The surface this nanobody covered was built from two helical stretches and the loop at the target's amino terminus, a mix of hydrophobic, polar and charged side chains. The target was a HigA family addiction module antidote protein from Bacteroidota. Every structure and binding outcome here was computed, and none was measured.

The target sequence was: MKRHKSLLIHPGEILREEVIKDRNLTIVEASKLLNVSRLTLSNIVNEKSGITPNMALKIAYVFGGNAELWFRLQQNYDFALAEQAFEIEGLHKHFAH

The starting nanobody was: QWQLVESGGGLVQAGGSLRLSCTASGFTGDILDIGWYRQTAGNEREWVAFILLFGGLHYADSVKGRFTISRDNAKNTVYLQMNSLKPEDTAVYYCAALVLTPEPILQYWGQGTPVTVSS

Modelled complex:
Amino acid sequence: MKRHKSLLIHPGEILREEVIKDRNLTIVEASKLLNVSRLTLSNIVNEKSGITPNMALKIAYVFGGNAELWFRLQQNYDFALAEQAFEIEGLHKHFAH
Amino acid sequence: QWQLVESGGGLVQAGGSLRLSCTASGFTGDILDIGWYRQTAGNEREWVAFILLFGGLHYADSVKGRFTISRDNAKNTVYLQMNSLKPEDTAVYYCAALVLTPEPILQYWGQGTPVTVSS
């Protein structure tokens, strides 16, 4: 059995592949349904921008699902990136008794 | 401890039917997708059918129209109804899930259930 090593999944990929494409929508059409600019949505689905809490609410309202799930997907992505870039240089542990 | 447990494999004649089951237990995260892969001897696992996070059903071209994937959320179980089976469908069938845990997204696999289709 093989575990996938590259499980860094941007929520924009899920929105693009599982929501927008699955409904046969263009980016223009989906942006109109979400009441956002085409550029705003394009940046999200091309993984250049994250999903804000307000955008998660819009996606869940328009397309269904759970807004908190969209936000957790973004949190997971952001934390994974931060872990990859994290440097402990100059930090010192200061734990309570 | 969570796991995926497959059942329903076996030997069947060409033209026959089987129903595979996959029960998910012990999950503490959200299942982003769940479905089936299969593997023939000497080959890599190939995608067969999946239920996506938002309910979309997707099938490999080789099984479209013959296989049906479904879910029973109350039993946390996914089914693969395999009809009009062909010898080419002979494989070990694996349940697979992509799960959003509190930290990482992880892919999980069942142990596999063998299916043999005789001509």

Residues were numbered sequentially along each chain, without an antibody scheme. Each mutant was made from the best design so far, the incumbent, and compared with it.

The first mutant, I105W, was predicted to lose much of its affinity. In the binder's CDR3 loop, I105 had rested against the target's I9 and N76. With tryptophan there, no reliable pose emerged, so crowding by the double ring was only a plausible explanation.

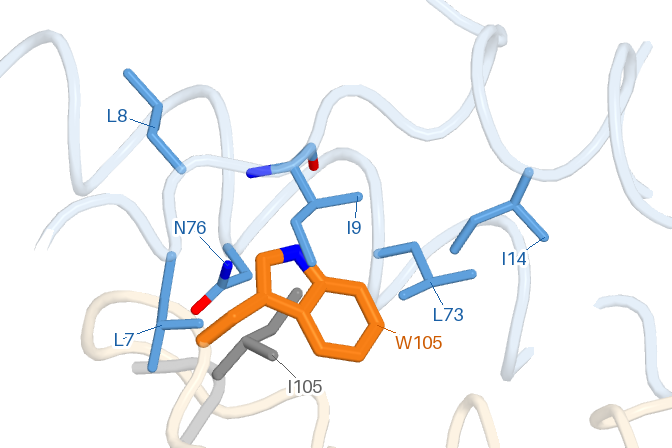
I105W is laid onto the earlier pose, with the old side chain gray, the new one orange, and target residues including I9, L73 and N76 blue. These views use one predicted model apiece and draw its polar contacts as dashes; a bond that most other predictions lack is treated as absent in the text.

When L100W was modeled, the complex was strongly destabilized. L100, also in CDR3, had lain along a target helix, touching R72, L73 and N76. The mutant could not be placed with confidence, perhaps because tryptophan held the loop away from that helix.

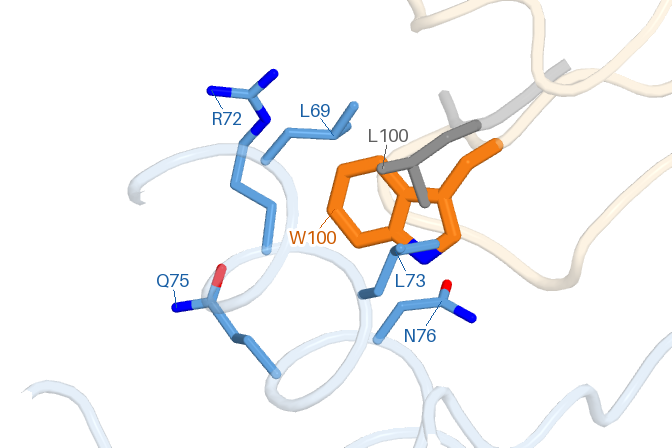
L100W is overlaid on the earlier pose beside target residues R72, L73 and N76.

With I105F in place, the binder was expected to fall far short of the incumbent. Phenylalanine kept the position hydrophobic, yet isoleucine's fit against the target's I9 and N76 gave way to an uncertain pose. Shape apparently mattered as well as greasiness.

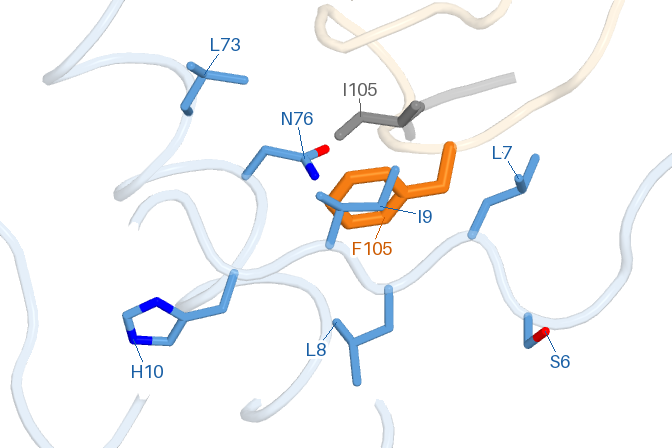
I105F is set on the earlier pose among target residues L7, I9 and N76.

Computed binding strength for L100F was far below the incumbent's. Leucine's contacts with the target's R72, L73 and N76 were replaced by no dependable arrangement. Both rings tried here had fared badly, suggesting that the helix suited a smaller, aliphatic partner.

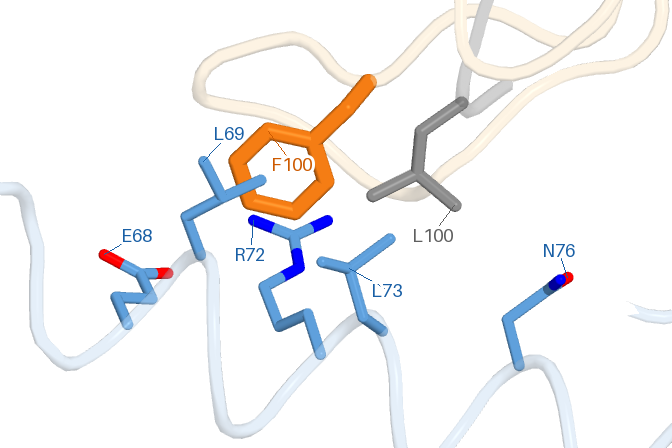
L100F appears with target residues L69, R72, L73 and N76.

The I105S mutant was predicted to suffer a large loss of affinity. Its pose was unresolved, but small, polar serine could presumably supply little of isoleucine's packing against the target's I9 and N76. Excess bulk was therefore not the only hazard at this position.

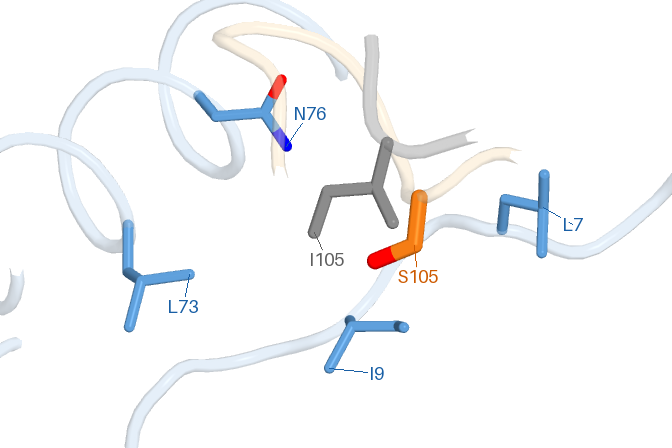
I105S is superimposed on the earlier pose near target residues I9, L73 and N76.

Modeling G56P left the complex much less stable. G56, in the binder's CDR2, had only grazed the target's D22, and the mutant had no convincing pose. So light a contact hardly explained the result; proline may have forbidden a backbone shape that glycine allowed.

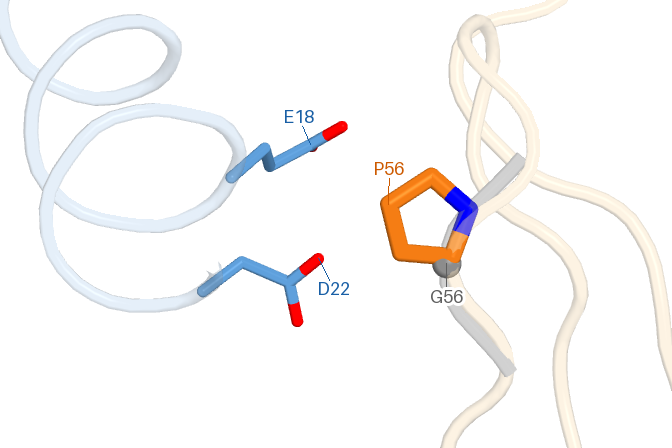
G56P is laid onto the earlier pose next to target residues E18 and D22.

Carrying L32K, the binder appeared in the model to underperform the incumbent badly. L32, in CDR1, had leaned on the target's L73, leucine against leucine. The lysine mutant found no settled position, possibly reflecting the cost of burying a charge there.

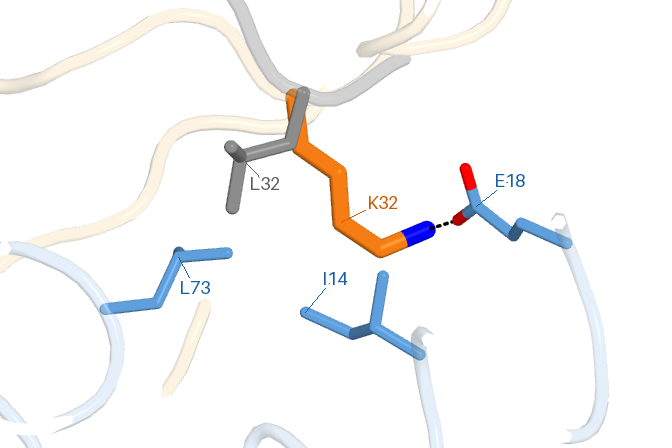
L32K is shown with target residues I14, E18 and L73.

For F54V, predicted binding was much weaker than the incumbent's. The ring of F54 in CDR2 had nestled against the target's V19 and W70. Valine was probably too short to cover that hydrophobic patch, and the binder's placement became uncertain.

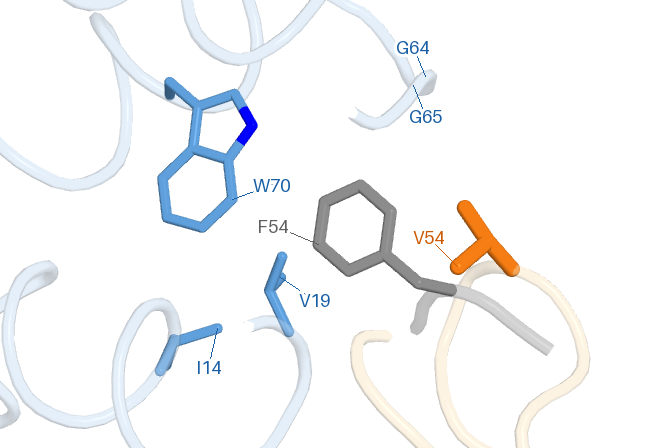
F54V is overlaid on the earlier pose with target residues I14, V19 and W70.

I105L was expected to lose affinity, though less severely than the other changes at that position. Leucine kept the contact with the target's I9 and added L7, while packing on N76 gave way to a backbone hydrogen bond. Even an isomer fell short, which suggested that isoleucine's particular branching suited the site.

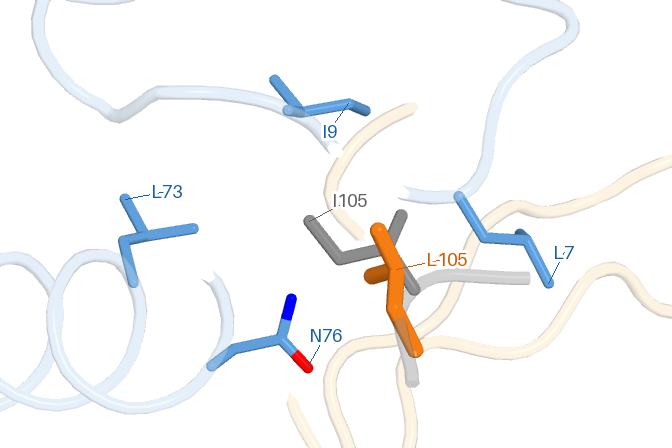
I105L appears among target residues L7, I9, L73 and N76.

When E103Y was modeled, the complex was stabilized. The glutamate in CDR3 had scarcely reached the target's N76, whereas tyrosine lay across N76, F79, A80 and E83 and hydrogen bonded to E83. The binder's T101 and P102 also gained backbone hydrogen bonds to N76. The ring seemed to cover an unused stretch of helix, with its hydroxyl meeting an acid that glutamate would tend to repel. This mutant became the incumbent, and E103Y was carried forward.

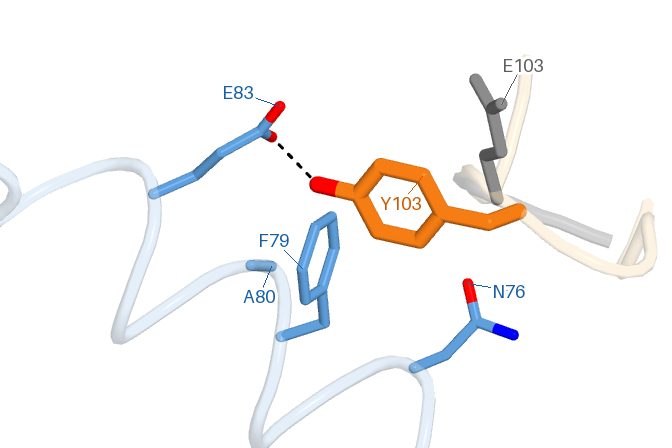
E103Y is shown with target residues N76, F79, A80 and E83.

With F50W added, the binder was predicted to roughly match the incumbent. Either ring at this CDR2 position sat against the target's R3, as aromatic rings often do with arginine. The larger one found no new partner, and F50 stayed.

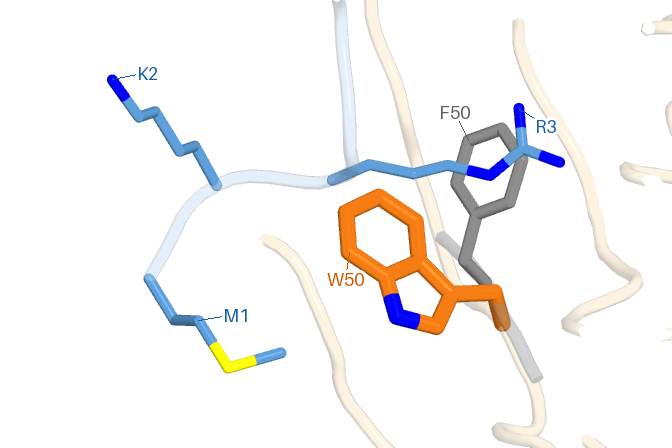
F50W appears beside target residues M1, K2 and R3.

Modeled binding strength for D33Y fell far below the incumbent's. D33, in CDR1, had touched the target's R3 and formed a salt bridge with it. Tyrosine removed the negative charge and added bulk, and either might have explained why no trustworthy pose remained.

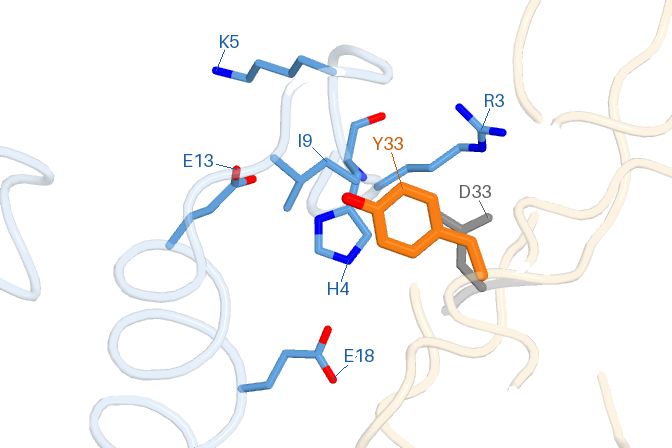
D33Y is set on the earlier pose near target residues R3, H4 and E18.

The D33R mutant was predicted to lose affinity. Arginine traded the bridge to the target's R3 for one to E18, and the binder shifted. Its Y103, P104 and I105 picked up contacts with the target's S6, but its Y37 and F50 let go of R3, and F54 left the target's I14. The new salt bridge apparently did not repay those losses.

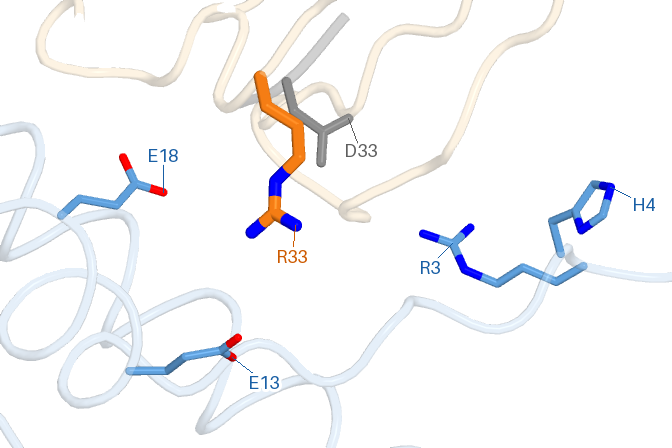
D33R is shown with target residues R3, H4, E13 and E18.

Once L32Y was modeled, the complex was markedly destabilized. Tyrosine touched the target's I9 and I14 in place of L73. Elsewhere the binder's Y37, F54 and L98 lost their respective contacts with the target's R3, V19 and H4. Making room for the ring seemed to have disturbed packing across the interface.

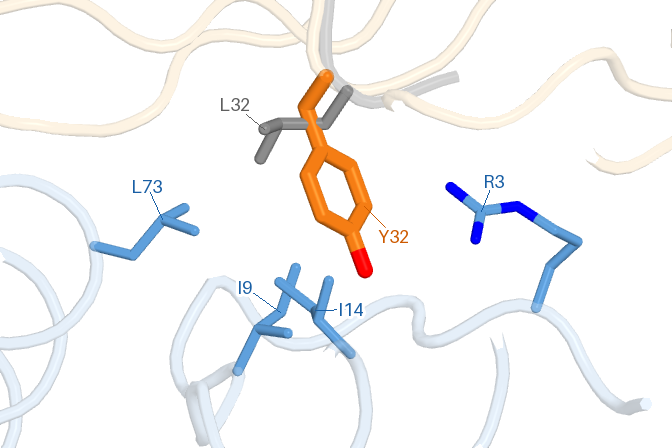
L32Y appears among target residues R3, I9, I14 and L73.

With D33W in place, the binder was expected to underperform the incumbent. Tryptophan gave up the salt bridge to the target's R3 and made no lasting contact of its own. The binder's Y37 and F50 also came off R3, and its L98 came off the target's H4. Every replacement for D33 had removed the acid, pointing to charge pairing as the likely common loss.

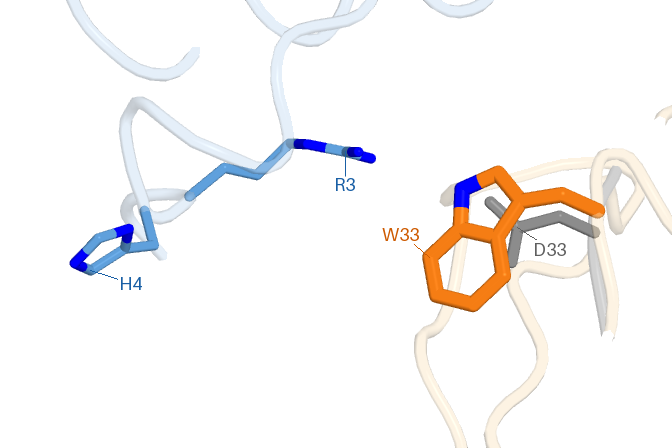
D33W is shown beside target residues R3 and H4.

Predicted binding strength for H58R was higher than the incumbent's. The histidine in CDR2 had rested on the target's K2. Arginine instead formed a salt bridge with the target's D22 and a hydrogen bond to the backbone of E17, its length and positive charge seemingly suiting that acidic helix. The binder's D33 lost its packing on the target's R3 but kept the salt bridge. H58R was carried forward in the new incumbent.

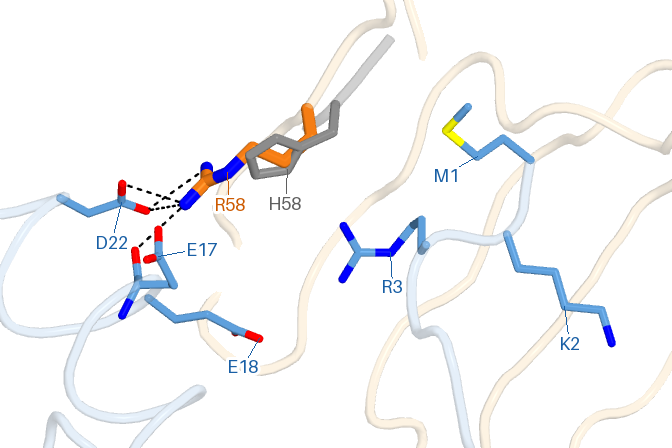
H58R appears with target residues K2, E17, E18 and D22.

L32E was predicted to cost a great deal of affinity. It put a carboxylate where leucine had met the target's L73, and no credible pose resulted. Both charges and a larger ring had now fared poorly here, consistent with a snug, nonpolar site.

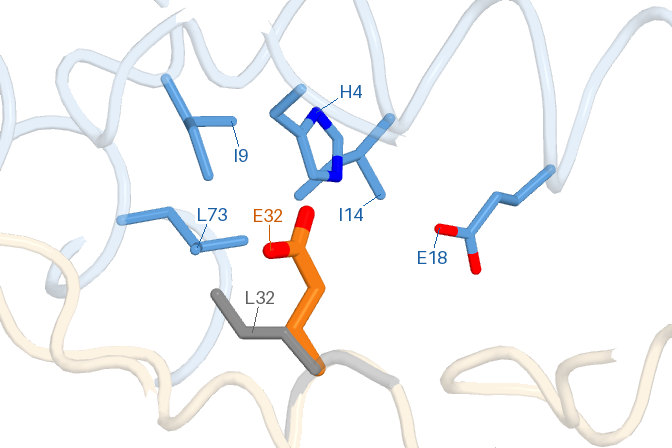
L32E is laid onto the earlier pose among target residues I9, I14, E18 and L73.

The best design overall was E103Y/H58R, which had a confidently modeled interface and was predicted to bind far better than the start.

Its sequence was: QWQLVESGGGLVQAGGSLRLSCTASGFTGDILDIGWYRQTAGNEREWVAFILLFGGLRYADSVKGRFTISRDNAKNTVYLQMNSLKPEDTAVYYCAALVLTPYPILQYWGQGTPVTVSS

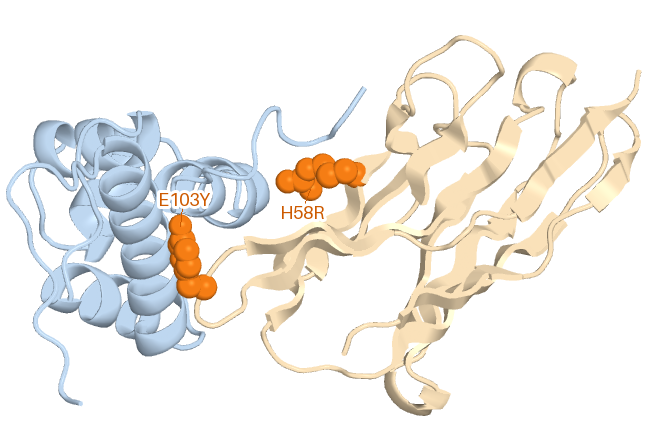
The whole final complex shows the target in pale blue and the binder in pale orange, with the E103Y/H58R side chains as orange spheres.

What the predictions favored against this target was, first, a closely fitted hydrophobic center. That meant the binder's L32 and L100 on the target's L73, its I105 on I9 and N76, and the ring of its F54 on V19 and W70. Around that center they favored complementary charges, with the binder's D33 facing the target's R3 and its R58 facing D22. The binder's D30 likewise paired with the target's R72, though it was never varied. They also favored tyrosine at binder position 103, along the target helix from N76 to E83, and accepted either phenylalanine or tryptophan at 50.

The things to avoid, by these predictions, were aromatic rings at binder positions 32, 100 and 105, a charge at 32, a smaller side chain at 54 or 105, proline at 56, and loss of the acid at 33. At 105, even leucine was a poorer choice than isoleucine.